# Design review: a minibinder for 4-hydroxyphenylpyruvate dioxygenase

The target is 4-hydroxyphenylpyruvate dioxygenase from Planctomycetota, possibly a single domain of it. The site consists mostly of loops and helical segments, and mixes leucines and prolines with charged residues.

Target sequence: MFSGKLHHVGIIVHEEDRVPELAATFGLSLGRTEYVEEYEALCIFTEGALGVIEFIVPKGPKLAKFNKGMGGLHHIAIQVDDIEQVTEELKAKDMQLLEEKAVDAGPILINFLPPAYTRGITVEYIQNKTS

Starting design, an 89-residue minibinder: SRREREIKNLLLILLYELKYGQDEVIARFAFKRLKKLAKDEGRKVVVKVLESLIEEYEGDPESKEILKKMKKFFGSKDFDFDDFMKAVQ

Predicted complex (target, then binder):
């Protein structure tokens, strides 16, 4: 049995100028911004040690229609110690992670549990690479 | 079989995105893996799994229609993701 810690929550927001308003409504400050080529989206993170929000602003078609175009809660990210163990344990329960092997994303390894298994919530598993 | 179970899981991942999620990042990954499986194992294996799913989803007309479109697509020529999305919408 593996355990994990909540790393961040991803929220799709179609209008970029709505992101500062939402962050203020949540009582959160915006931090780093990153364009993610794979999503064709601008990703804007809140500051903080706990409960970081990732706002995802689609710039291309891949996420434009998410949730019938309404956007909203897209994924939770869970940090785990051993993503290959997670992959094998979920496979034993007939839950297939999106990638056969964890994807190398620089300082982290990632994989995804699709929302078909979770009543609508994508789970991103993150393993920090050890130093 | 293990391959048929993998195909079924990927088809259900696609079905979810087509009905509800509409996350093309996930759909593209699932499609890419299905296309590789269809190439390696044969299109008939994918069609066999789809026929079983269509029967399982008899009580869900929306899902059944999407699955039928997928069956027609995977039973025909090998096209890219954009062609697939046009075929199943």
């Amino acid at each position: 049995m593996f355990s994990g810690k909540l790393h961040h929550v991803g929220i799709i927001v179609h209008e970029e100028d709505r992101v500062p308003e939402l962050a203020a409504t949540f009582g959160l400050s915006l931090g780093r911004t990153e364009y993610v080529e794979e999503y064709e989206a601008l990703c804007i993170f809140t500051e903080g040690a706990l409960g970081v929000i990732e706002f995802i602003v689609p710039k291309g078609p891949k996420l434009a229609k998410f949730n019938k175009g309404m956007g909203g809660l897209h994924h939770i990210a869970i940090q785990v110690d051993d993503i290959e163990q997670v992959t094998e344990e979920l496979k034993a329960k007939d839950m297939q992670l999106l990638e056969e092997k964890a994807v190398d994303a620089g300082p982290i390894l990632i994989n995804f549990l699709p929302p078909a298994y979770t009543r609508g919530i994508t789970v991103e598993y993150i393993q920090n690479k050890t130093s | 079989s293990r391959r048929e179970r993998e195909i079924k899981n990927l088809l259900l991942i696609l079905l979810y995105e087509l009905k509800y999620g509409q996350d093309e990042v996930i759909a593209r990954f699932a499609f890419k893996r299905l296309k590789k499986l269809a190439k390696d194992e044969g299109r008939k294996v994918v069609v066999k799994v789809l026929e079983s799913l269509i029967e399982e989803y008899e009580g869900d007309p929306e899902s059944k229609e999407i699955l039928k479109k997928m069956k027609k697509f995977f039973g025909s020529k090998d096209f890219d993701f954009d062609d697939f999305m046009k075929a199943v919408q």

Every structure and outcome here is a computed view of the interface, not a laboratory measurement. Each candidate is made from, and compared with, the incumbent, the best design so far. Replacements are always in the binder.

## Glutamine 22 to methionine

Binder Gln22 sits in the loop between the first two helices and rests against target Lys65. Carrying methionine here, the binder is predicted to bind like the incumbent, which stays. Met22 lies against the same lysine, suggesting that this contact does not need the amide.

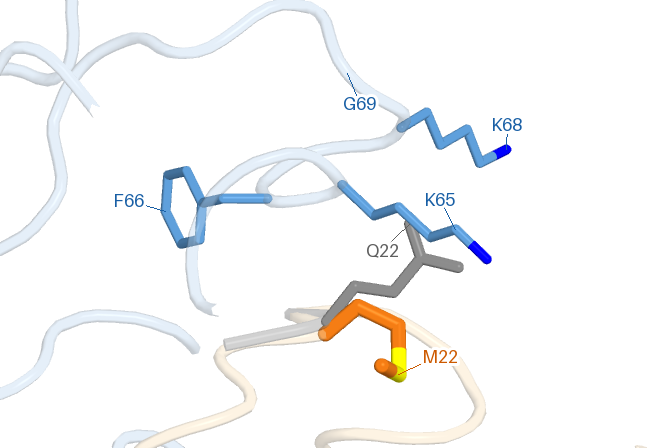
Glutamine 22 (gray) to methionine (orange), with target Lys65, Phe66, Lys68 and Gly69 (blue). The close-ups each come from a single predicted structure, whose polar contacts are dashed; the description keeps to bonds found in a majority of the models.

## Phenylalanine 29 to isoleucine

Binder Phe29, in helix 2, leans on target Leu98. The isoleucine variant looks, in prediction, like a far better binder and becomes the incumbent.

Ile29 meets both Leu98 and Glu99 of the target. Binder Ile13 gains target Tyr117, and binder Glu6 no longer sits near the like-charged target Glu100. Binder Ile26 loses target Thr122, and binder Arg33 loses its salt bridge to Glu100. The smaller, branched side chain may let both helices settle more comfortably.

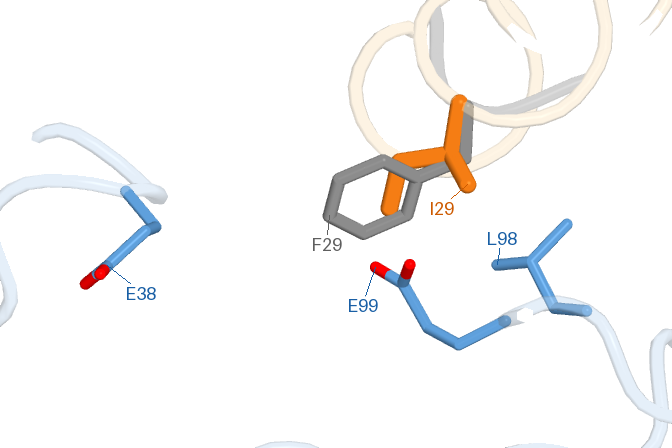
Phenylalanine 29 to isoleucine, with target Glu38, Leu98 and Glu99.

## Aspartate 23 to isoleucine, arginine 33 to lysine

Binder Asp23, in the loop, hydrogen-bonds to target His74. Binder Arg33, in helix 2, hydrogen-bonds to the target backbone at Leu97 and Leu98 and touches Glu100. The double variant is one to drop: it is predicted to bind far worse.

The binder cannot be placed reliably, so there are no new contacts to read. Isoleucine cannot make aspartate's hydrogen bond, and lysine lacks arginine's broad array of donors. Either loss could be responsible.

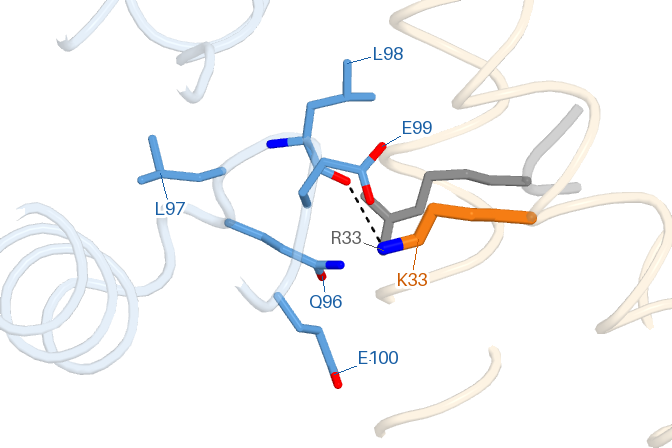
Arginine 33 to lysine, with target Gln96 through Glu100.

## Leucine 12 to isoleucine

Binder Leu12, in helix 1, only grazes target Ala116. Isoleucine renders the binder more potent in predicted binding and is carried forward. Ile12 touches Ala116 just as lightly, while binder Gln22 gains a hydrogen bond to the backbone of target Lys68. The local contacts do not explain the gain.

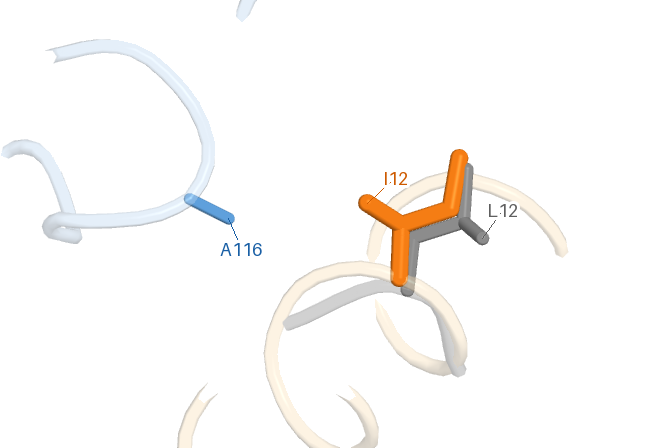
Leucine 12 to isoleucine, with target Ala116.

## Glutamate 24 to arginine, arginine 28 to tyrosine

In helix 2, binder Glu24 rests on target Lys62 and shares a backbone hydrogen bond with it, while binder Arg28 brushes the same lysine. The predicted effect of the pair on binding is neutral, and the incumbent stays.

Tyr28 lies against Lys62, but Arg24 hardly reaches it. Binder Gln22 shifts from target Lys65 and Lys68 to Phe66 and Asn67, taking over a backbone bond from binder Gly21. Gains and losses may cancel.

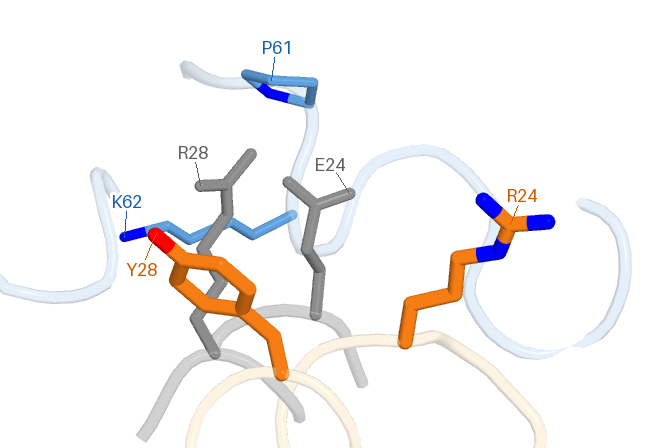
Glutamate 24 to arginine and arginine 28 to tyrosine, with target Pro61 and Lys62.

## Arginine 5 to histidine

Binder Arg5, in helix 1, makes only marginal contact with target Asp94 in the incumbent. Carrying histidine, the binder is expected to bind about as well, and the replacement is not adopted. His5 hydrogen-bonds to Asp94, apparently an even trade for a loosely placed positive charge.

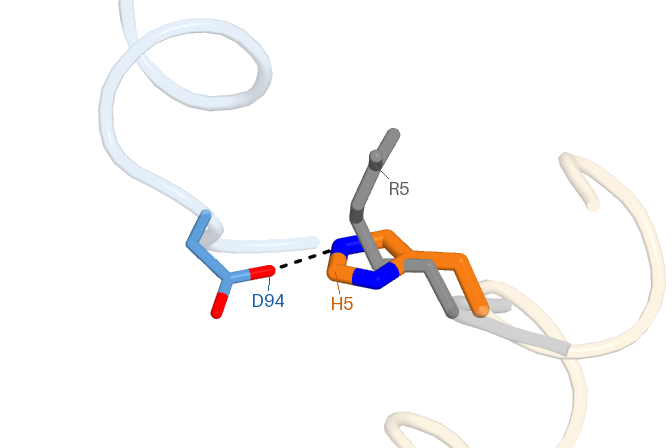
Arginine 5 to histidine, with target Asp94.

## Glutamate 17 to isoleucine

Binder Glu17, in helix 1, skims target Pro115. The isoleucine variant looks like a worse binder in the model and is set aside.

Ile17 finds no stable partner. Binder Asn9 and Ile13 lose target Tyr117, and binder Gln22 loses its bond to target Lys68. New contacts with target Gln96 and Gly120 seem not to compensate, so the cost may come from a shift in how helix 1 sits.

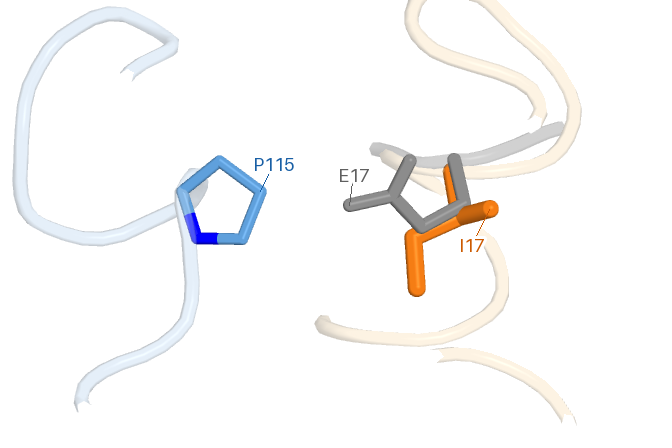
Glutamate 17 to isoleucine, with target Pro115.

## Isoleucine 26 to arginine

Binder Ile26, in helix 2, nestles against target Leu98 and Pro115. The arginine variant is a discard, with far worse predicted binding.

Arg26 keeps both contacts and hydrogen-bonds to target His74 and Thr122, but binder Ile13 loses target Tyr117 and binder Gln22 loses target Lys68. Putting a long, charged side chain into a largely nonpolar patch probably costs more than the new hydrogen bonds repay.

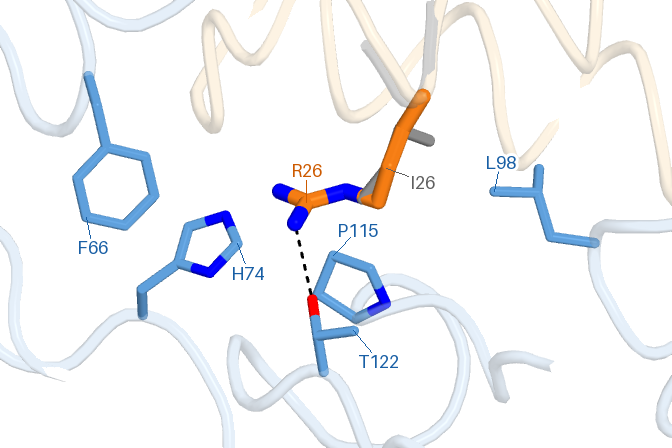
Isoleucine 26 to arginine, with target Phe66, His74, Leu98, Pro115 and Thr122.

## Arginine 2 to glutamate, arginine 28 to aspartate

Binder Arg2, in helix 1, lies near the like-charged target Lys91, and binder Arg28 brushes target Lys62. The pair renders the binder more potent in computed binding, and both replacements enter the incumbent.

Glu2 lightly touches Lys91, and Asp28 rests against Lys62. Binder Glu24 gains a salt bridge to target Lys65 and the binder loop rearranges its contacts, while binder Asn9 loses its bond to target Asp94. Better charge matching with the lysines is the likely reason, though neither replacement can be credited alone.

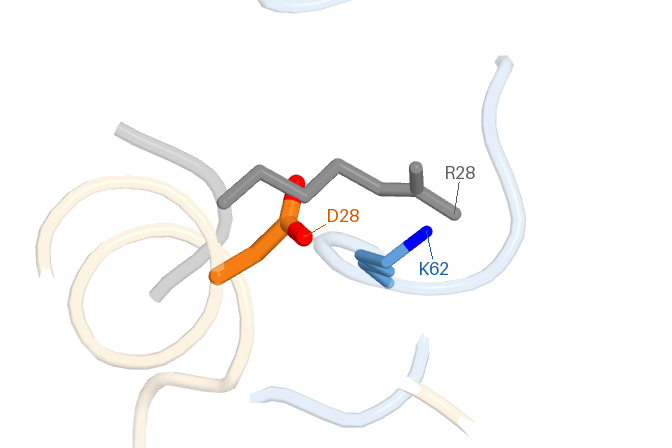
Arginine 28 to aspartate, with target Lys62.

## Tyrosine 16 to isoleucine

Binder Tyr16, in helix 1, covers target Pro115 and Ala116. The predicted effect of isoleucine on binding is strongly detrimental, so tyrosine stays. Ile16 reaches only Ala116. Aromatic rings stack well on proline, and a short, branched side chain probably cannot supply that surface.

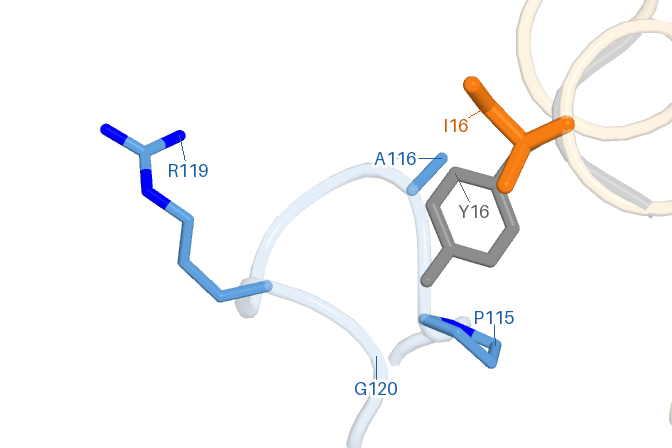
Tyrosine 16 to isoleucine, with target Pro115, Ala116, Arg119 and Gly120.

## Arginine 33 to histidine

Binder Arg33 bonds to the backbone of target Leu97 and Leu98 and lies against Glu100. Carrying histidine, the binder is predicted to bind worse than the incumbent, which stays.

His33 keeps only the Glu100 contact, presumably being too short to reach the backbone. A new salt bridge from binder Lys36 to target Glu100 does not appear to make up the loss.

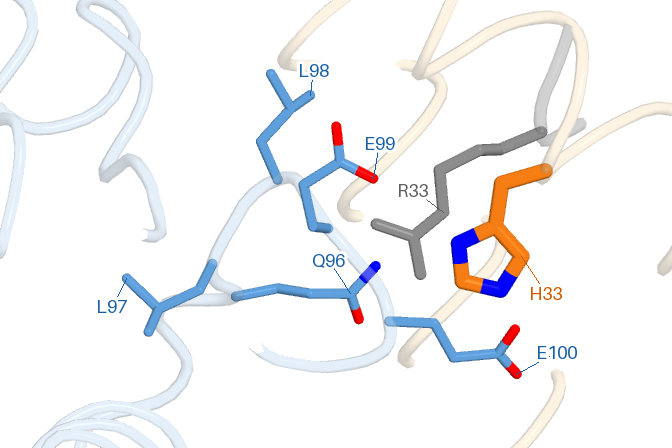
Arginine 33 to histidine, with target Gln96 through Glu100.

## Tyrosine 16 to methionine

Binder Tyr16 lies across target Pro115 and Ala116. The methionine variant looks like a far worse binder in prediction and is not kept. Met16 holds Ala116 but loses Pro115, although binder Asn9 regains its bond to target Asp94. As with isoleucine, hydrophobicity alone seems no substitute for the ring.

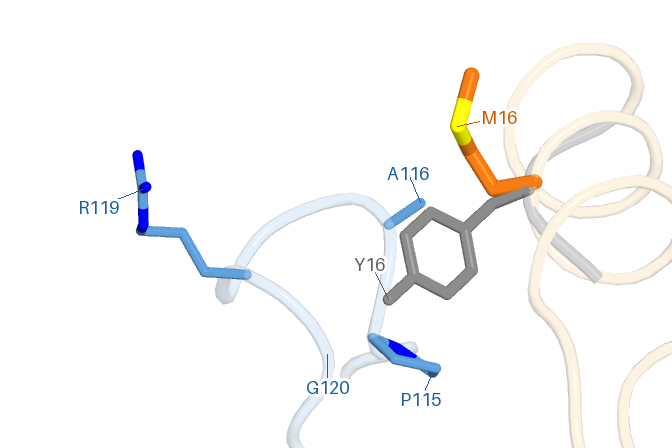
Tyrosine 16 to methionine, with target Pro115, Ala116, Arg119 and Gly120.

## Lysine 8 to arginine

Binder Lys8, in helix 1, has no lasting contact with the target. The arginine variant brings no predicted gain or loss, and the incumbent stands. Arg8 also finds no partner, so this charge-preserving swap probably leaves the interface alone.

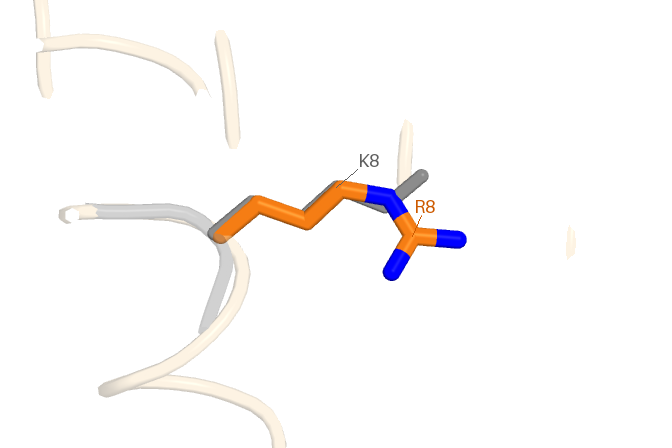
Lysine 8 to arginine, with no target residue near enough to draw.

## Arginine 5 to glutamate, leucine 10 to lysine

In helix 1, binder Arg5 now forms a salt bridge with target Asp94, and binder Leu10 grazes target Gln96. The pair renders the binder far less potent in predicted binding and is rejected.

Lys10 hydrogen-bonds to Gln96, but binder Glu5 and Glu6 sit near target Asp94 and Glu100, respectively. Contacts fall away between binder Ile13, Ile26 and Arg33 and target Tyr117, Pro115 and Leu97, in that order. Acid repulsion is a plausible cause, though losing the leucine may also matter.

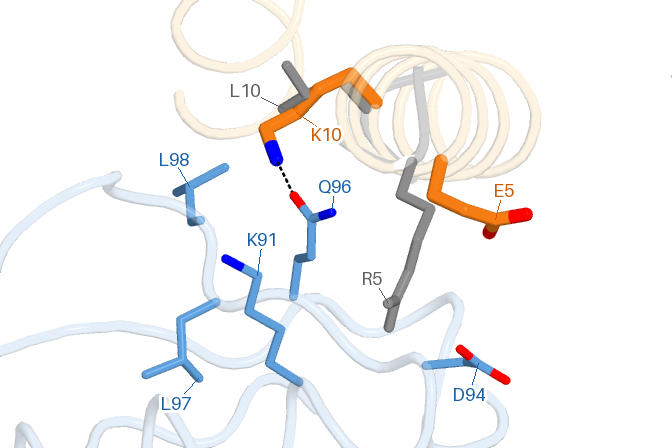
Arginine 5 to glutamate and leucine 10 to lysine, with target Lys91, Asp94 and Gln96 through Leu98.

## Valine 25 to leucine, aspartate 40 to lysine

In helix 2, binder Val25 fits against target Tyr39, Lys62 and Leu63, while binder Asp40 has no consistent target partner. The modelled effect on binding is neutral, and neither replacement is kept.

Leu25 gives up Lys62, while binder Ile29 gains target Tyr39 and binder Lys36 pairs with target Glu100. These changes may offset one another.

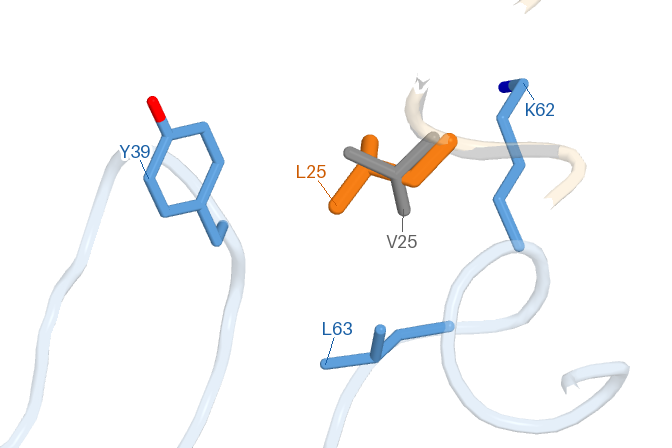
Valine 25 to leucine, with target Tyr39, Lys62 and Leu63.

## Phenylalanine 81 to tyrosine

Binder Phe81, in helix 5, rests on target Lys62. Carrying tyrosine, the binder is predicted to bind like the incumbent, which stays. Tyr81 makes the same contact, so the hydroxyl appears to add little.

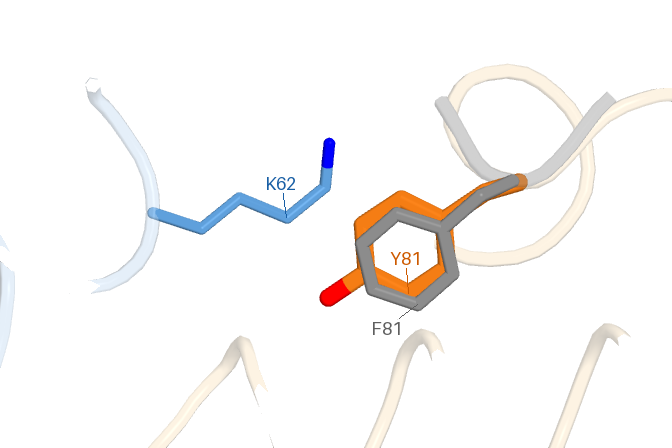
Phenylalanine 81 to tyrosine, with target Lys62.

## The replacements carried forward

The best design combines arginine 2 to glutamate, leucine 12 to isoleucine, arginine 28 to aspartate and phenylalanine 29 to isoleucine. It is predicted to bind far better than the start, with a confidently modelled interface.

Final sequence: SEREREIKNLLIILLYELKYGQDEVIADIAFKRLKKLAKDEGRKVVVKVLESLIEEYEGDPESKEILKKMKKFFGSKDFDFDDFMKAVQ

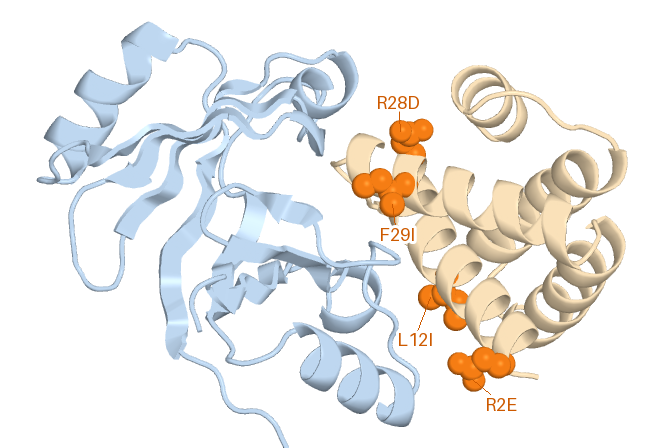
The final complex, with the target pale blue, the binder pale orange and the side chains that differ from the start as orange spheres.

## What this target wants from a binder

The predictions favor a closely fitted nonpolar center: binder Tyr16 over target Pro115 and Ala116, binder Ile13 on target Pro114 and Tyr117, and binder Ile26 and Ile29 on target Leu98. Isoleucine suits position 29 far better than phenylalanine. Binder position 25, against target Tyr39 and Leu63, appears to accept valine or leucine, and position 81 takes phenylalanine or tyrosine.

Around that center, they favor binder Arg33 reaching the target backbone at Leu97 and Leu98, and probably binder Asp23 bonding to target His74. Acidic residues at binder positions 2, 24 and 28 complement the target's lysines, while arginine or histidine at position 5 suits target Asp94. Binder Ile12 and Glu17 are also preferred, despite little direct contact.

The predictions argue against trading the ring at binder position 16 for isoleucine or methionine, placing arginine at 26, or shortening Arg33. Acid facing target Asp94 is also suspect, though that evidence comes from a paired replacement.